# A helical minibinder against a Bacteroidota membrane protein

The starting design was a helical minibinder of 63 residues, modelled against a membrane protein from Bacteroidota, or possibly a single domain of that protein.

Target sequence: MILIPNNKINSSTIINSSYGDTSTCAFVEVGVAYTVNLDRAIEVMRDEIMKHPLLIDHRTEEDKKKGFPEVIIRVINLGDSAITLRAWAWASSAATAYSMKCDLLKSVKERFDAENIEIPYPYLNVVNA

Starting binder sequence: MSESERIYERFMEIAAQPDPDLDELDALMEEHRDLMDRDGYPPEANAFQTRMIHAFFRLMEAQ

A model of the two together, with the target as the first chain:
């Protein structure tokens, strides 16, 4: 926290109202096969994201007291071919959030491969023929 | 009222209901993110997105 009770110096003060809102949440989504242990996939995904240097902790003090993790990950969809996991990962700006998301899509995929967590191919529904 | 603010107001209206429909709230956050991608992340819209995400997390935890 920066306390600037009286700032008569140049443009540094105009940052106060906007820089507090420059933090941007990346939605990092990956699909896993229906046979995957979801709790394990979520924890492997979180571990990988927590390593990224652009990640910031955007939790309020109340969130921390409630035990919220820094990176929240949830199943958001049971799709035709895959179960979608979404991680909410915060960065300091829109540009760094985009860069971090791109890095994480690659590194999470590579980590899932190393952990034998299947990212499925699209399924054909042959029973409707 | 901006398109971003209309989405935010709708989100908060649903979030205030006794048993809010989390699927609908998620869809609104996605719609708003698509809008921000189109508009280059204006500060006001980014602040709305941040508020929606935090409110969404608190509702998810309450389950």
């Amino acid at each position: 926290m920066i306390l600037i009770p009286n700032n008569k110096i140049n443009s540094s003060t105009i940052i106060n109202s906007s820089y507090g809102d420059t933090s941007t949440c990346a939605f990092v989504e990956v699909g896993v096969a229906y046979t995957v242990n979801l709790d394990r996939a979520i924890e492997v995904m979180r571990d990988e994201i927590m390593k990224h240097p652009l990640l910031i902790d955007h939790r309020t003090e109340e969130d921390k007291k409630k035990g919220f993790p820094e990176v929240i990950i949830r199943v958001i969809n049971l799709g035709d071919s895959a179960i979608t996991l979404r991680a909410w990962a915060w960065a300091s700006s829109a540009a760094t959030a985009y860069s971090m998301k791109c890095d994480l899509l690659k590194s999470v995929k590579e980590r899932f491969d190393a952990e034998n967590i299947e990212i499925p191919y699209p399924y054909l529904n042959v029973v409707n023929a | 009222m901006s398109e971003s603010e209309r989405i935010y107001e709708r989100f908060m209206e649903i979030a205030a209901q006794p048993d809010p429909d989390l699927d609908e709230l998620d869809a609104l956050m996605e719609e708003h993110r698509d809008l921000m991608d189109r508009d280059g992340y204006p500060p006001e819209a980014n602040a709305f997105q941040t508020r929606m995400i935090h409110a969404f997390f608190r509702l998810m935890e309450a389950q």

All structures and effects on binding described here were computed rather than measured.

The binder lay across the target's strands and neighboring loops. From its second helix, D26 and E30 formed salt bridges with the target's R86, although E30 also sat near the like charge of the target's E29. The binder's R33 rested on the target's F27 and hydrogen-bonded to the backbone of C25, while Y41, in a binder loop, leaned against the target's T24 and A94.

The third helix supplied the remaining contacts. Its N46 hydrogen-bonded to the backbone of the target's S23, and its H54 to the target's H58. The binder's T50, I53 and F57 covered a largely nonpolar surface made of C25, F27, I72, W88 and W90, and its E61 reached the target's F68.

Each mutant carried one mutation in the binder and was compared with the baseline, the best design up to that point.

## N46T

The verdict on N46T was that it destabilized predicted binding. Near the start of the third helix, asparagine had hydrogen-bonded to the backbone of the target's loop residue S23. Threonine instead rested against the target's T22, and the binder's Q49 gained a hydrogen bond to the target's C25 backbone. The shorter, branched side chain probably could not reproduce the amide's geometry, and N46 was kept.

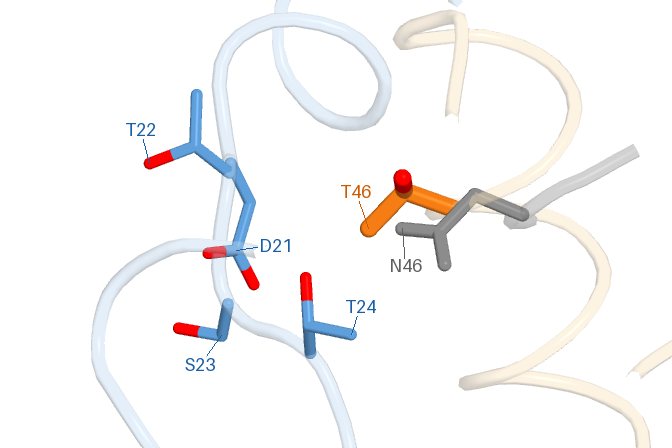
N46T beside the target's D21, T22, S23 and T24, with the old side chain in gray, the new one in orange and target residues in blue. Only one of the repeated predictions is pictured each time, with dashes for its possible hydrogen bonds; the text counts only contacts that most of the models share.

## M60W

Judged against the baseline, the M60W mutant's modelled hold was about equally firm. Methionine, late in the third helix, had only grazed the target's R74. Tryptophan lay more fully against it, as aromatic rings often do with arginine, and the binder's E61 gained a salt bridge to the target's K66. The added contact brought no clear advantage, so methionine stayed.

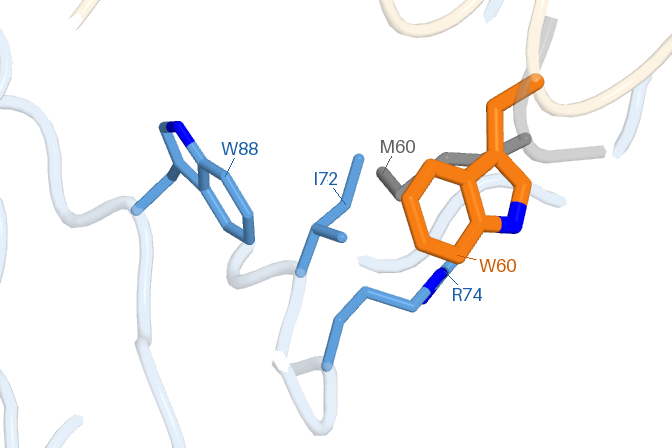
M60W with the target's I72, R74 and W88.

## N46E

The binder bearing N46E was predicted to stick far worse than the baseline. It could not be placed on the target with confidence, so its contacts could not be read. Glutamate cannot donate a hydrogen bond as asparagine can, and it would bring negative charge near the target's D21. Either might have contributed, and the mutation was discarded.

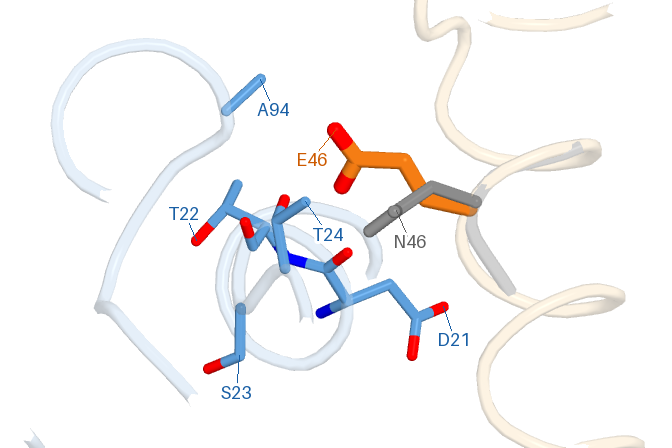
N46E, laid onto the earlier design's pose, with the target's D21, T22, S23, T24 and A94.

## T50I

Where T50I was made, predicted affinity climbed. Threonine, in the third helix, had rested on the target's W90. Isoleucine kept that contact and also reached the target's D21, while the binder's H54 gained contact with W90 and a hydrogen bond to the backbone of the target's H58. Isoleucine branches at the same carbon as threonine but is larger and wholly nonpolar, which plausibly improved the fit against the indole ring. This mutant became the baseline.

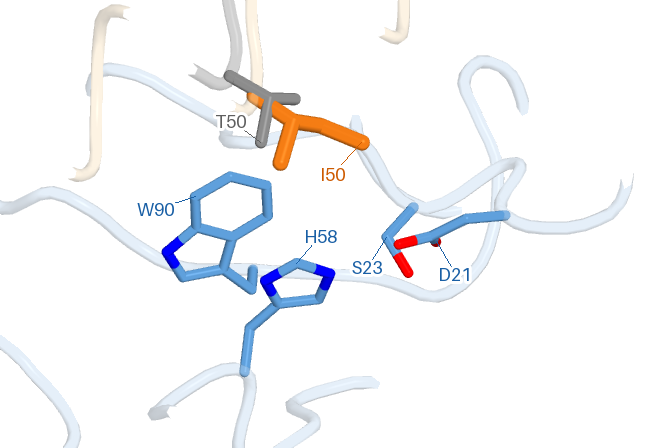
T50I with the target's D21, S23, H58 and W90.

## F57W

Owing to F57W, the modelled interaction was undermined. The third-helix phenylalanine had sat against both I72 and W88 of the target, whereas tryptophan retained only I72. The larger ring system apparently could not settle into the same space, and F57 remained.

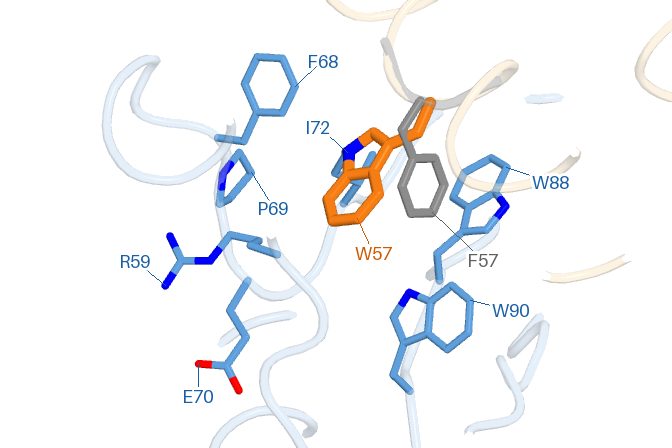
F57W with the target's R59, F68, P69, E70, I72, W88 and W90.

## I50L

I50L amounted to a large loss for predicted binding. Isoleucine had fitted against the target's D21 and W90, but with leucine no reliable binding arrangement emerged, leaving no contacts to explain the result. The two side chains are isomers that branch at different carbons, so nonpolar bulk alone was evidently insufficient here. Isoleucine was retained.

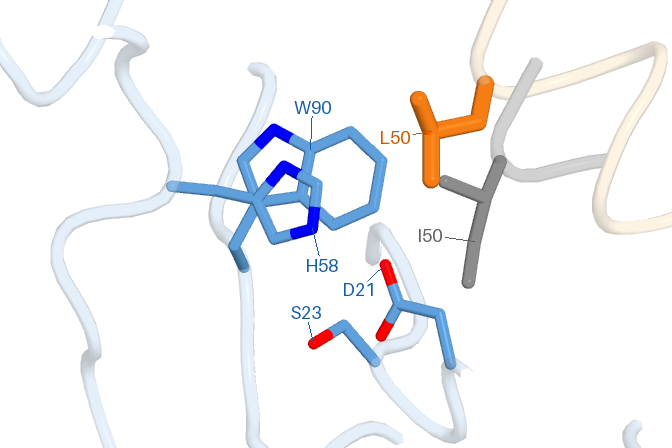
I50L with the target's D21, S23, H58 and W90.

## E61M

The mutation E61M was computed to stabilize binding. In the baseline, this glutamate at the end of the third helix touched the target's F68 and formed a salt bridge with its R74. Methionine gave up the bridge, kept F68 and added the target's I72. An exposed ion pair often earns little, because both charges are already well served by water, so covering these nonpolar side chains was probably worth more. E61M joined T50I in the baseline.

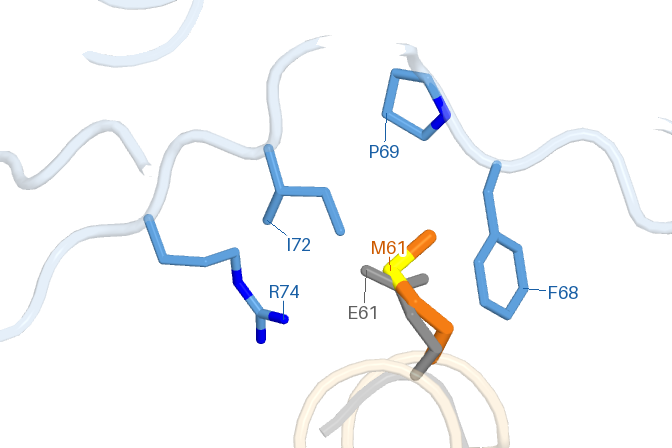
E61M with the target's F68, P69, I72 and R74.

## F48K

Set against the baseline, the F48K mutant's predicted grip was neither clearly firmer nor looser. Position 48 lay in the third helix, but neither phenylalanine nor lysine made a lasting contact with the target. That probably explains why so sharp a change in chemistry mattered so little. The baseline kept F48.

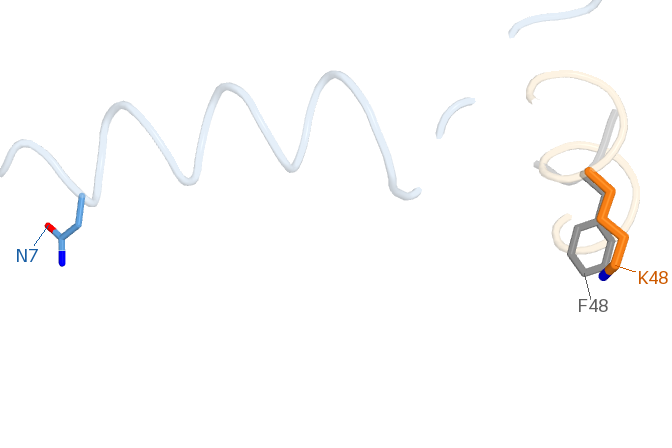
F48K with the target's N7.

## F57L

The binder bearing F57L was expected to stick better than the baseline. Leucine met the same target residues as phenylalanine, I72 and W88, so the contacts alone did not explain the gain. Taken with the tryptophan result, it suggested that the site suited a compact nonpolar side chain, and leucine's readiness to form a helix may also have helped. F57L was carried forward.

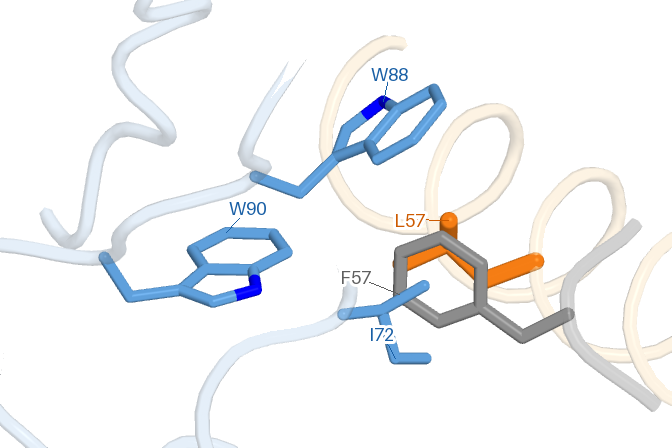
F57L with the target's I72, W88 and W90.

## D26Q

With D26Q in place, computed affinity rose. Aspartate, in the second helix, had formed a salt bridge with the target's R86, whereas glutamine merely brushed the target's I76. Farther away, the binder's A47 came to rest on the target's S18. The binder's E30 also paired with R86, so the aspartate may have been redundant, and a neutral residue may have eased the crowding of negative charge. The contacts did not settle the matter. D26Q entered the baseline.

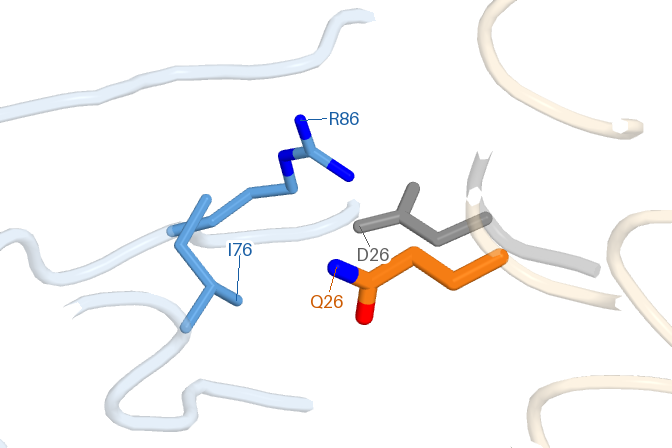
D26Q with the target's I76 and R86.

## E44F

As a result of E44F, the predicted interaction was weakened. Glutamate, at the start of the third helix, had made only glancing contact with the target's Y19. Phenylalanine lay against both I15 and Y19 of the target, but the binder's M29 lost its contact with the target's F27. A local gain may thus have been paid for elsewhere in the interface. E44 was kept.

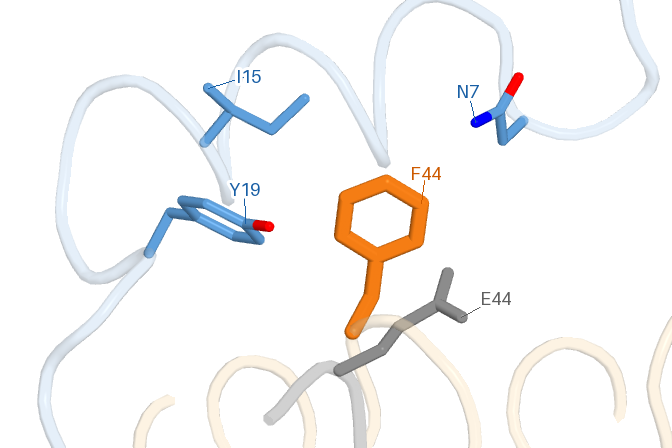
E44F with the target's N7, I15 and Y19.

## E44N

On the modelled evidence, E44N was a loss for binding. Asparagine made no persistent contact with the target, giving up glutamate's light touch on the target's Y19. So small a difference hardly explained the outcome, though asparagine's poorer fit within helices may have played a part. The baseline was unchanged.

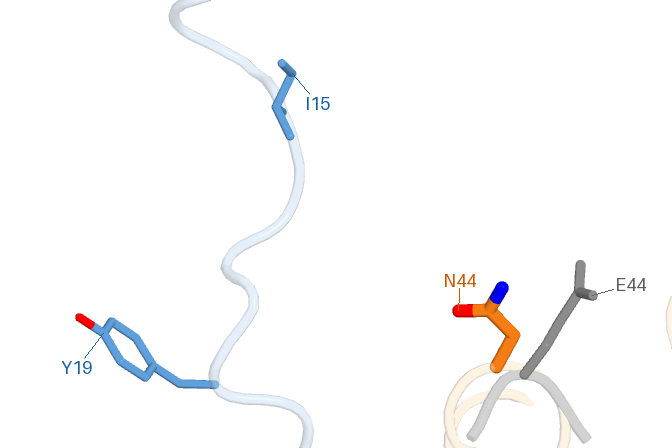
E44N with the target's I15 and Y19.

## L57W

The verdict on L57W was a strong destabilization of predicted binding. Leucine had nestled against the target's I72 and W88. Tryptophan kept I72 but left W88 for the target's R59 and F68, and the binder shifted on the target. As with F57W, the large ring failed to hold W88, which supported the idea of a size limit. Leucine stayed.

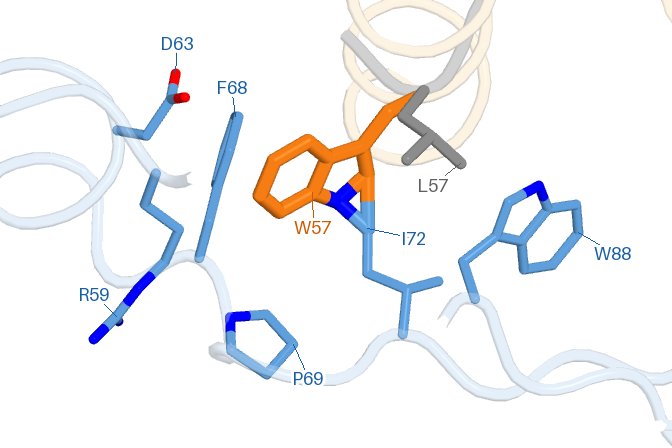
L57W with the target's R59, D63, F68, P69, I72 and W88.

## E30W

Compared with the baseline, the E30W mutant's modelled hold was far looser. The second-helix glutamate had lain along the target's R86 and formed a salt bridge with it. Tryptophan still touched R86 and added the target's F27, but could not pair with the charge. With D26 already replaced, this left R86 without an acidic partner, a likely cause of the loss, although bulk may also have mattered. E30 was retained.

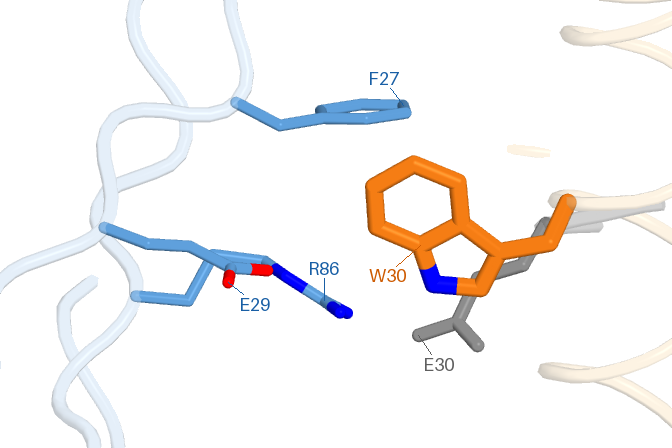
E30W with the target's F27, E29 and R86.

## I50R

The binder bearing I50R was predicted to stick about as well as the baseline. Arginine preserved isoleucine's contacts with the target's D21 and W90, formed a salt bridge with D21, lay against S23, and hydrogen-bonded to the backbones of D21 and S23. However, the binder's N46 lost its own bonds to those backbones and turned to the target's T24, while the binder's A47 left the target's S18. Arginine seemed to take over the asparagine's partners, with gains and losses roughly cancelling. I50 remained.

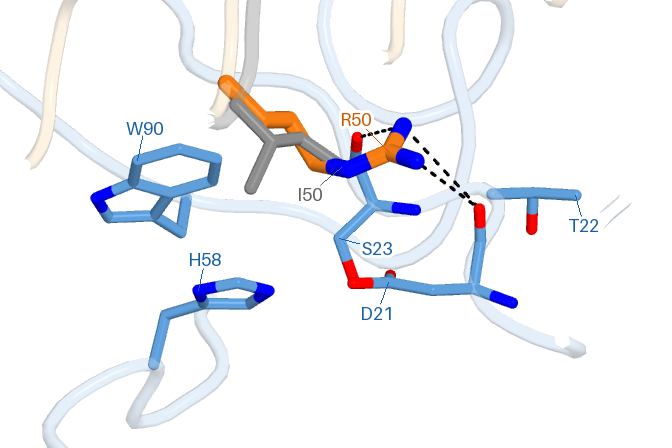
I50R with the target's D21, T22, S23, H58 and W90.

## E44Q

Where E44Q was made, predicted affinity was essentially preserved. Like asparagine, glutamine lost the faint contact with the target's Y19 and found no other. Neither that contact nor the negative charge therefore seemed essential, and a long, polar, helix-friendly side chain may have been what mattered. The baseline kept E44.

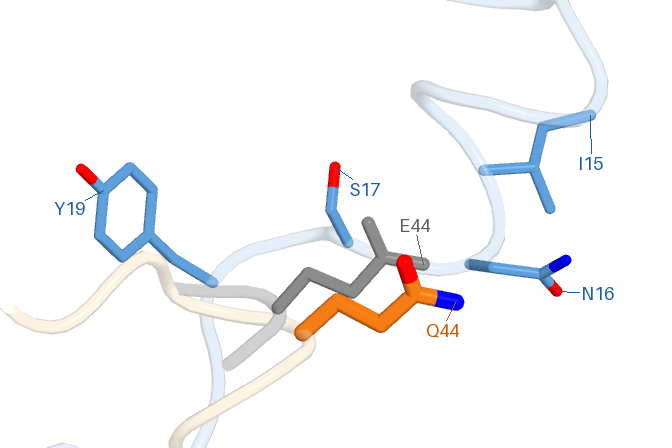
E44Q with the target's I15, N16, S17 and Y19.

## R33M

Because of R33M, the computed interaction was undermined. Methionine, in the second helix, still rested on the target's F27, but lacked arginine's hydrogen bond to the backbone of the target's C25. The binder's A47 also lost contact with the target's S18. Arginine had apparently served a double purpose, covering the ring while anchoring to the strand, and it was kept.

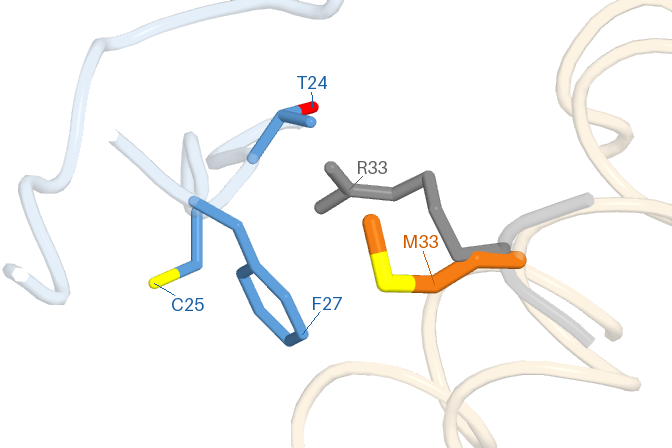
R33M with the target's T24, C25 and F27.

## The resulting design

The best design combined D26Q, T50I, F57L and E61M. It was predicted to bind far better than the starting design, with a confidently modelled interface.

Final binder sequence: MSESERIYERFMEIAAQPDPDLDELQALMEEHRDLMDRDGYPPEANAFQIRMIHAFLRLMMAQ

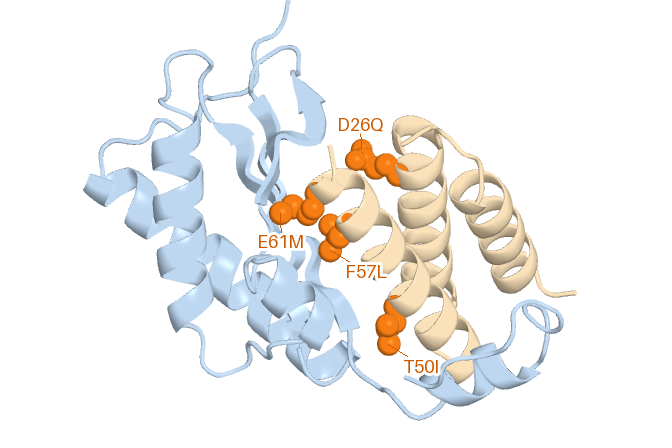
The whole final complex, with the target in pale blue, the binder in pale orange and the side chains that differ from the start as orange spheres.

## What this target wants from a binder

The predictions favored a nonpolar face along the binder's third helix: isoleucine at 50 against the target's W90, compact leucine at 57 against I72 and W88, and methionine at 61 against F68 and I72. Arginine was an equally good alternative at 50, and tryptophan was tolerated in place of methionine at 60. The binder's M29, Y41, I53, H54 and F56 also lined the final interface, and its R51 and R58 paired with the target's S18 and D63, but none of these was varied.

Around that face, the predictions favored specific polar partners: glutamate at 30 for the target's R86, arginine at 33 for F27 and the C25 backbone, and asparagine at 46 for the D21 and S23 backbones. Neutral glutamine was preferred to aspartate at 26, glutamate or glutamine suited 44, and position 48 appeared permissive.

They argued most strongly against tryptophan at 30 or 57, glutamate at 46 and leucine at 50, and also against threonine at 46, methionine at 33, and phenylalanine or asparagine at 44. Neither extra contact nor a salt bridge reliably improved predicted binding, which seemed to depend more on how well each side chain fitted its own patch of the target.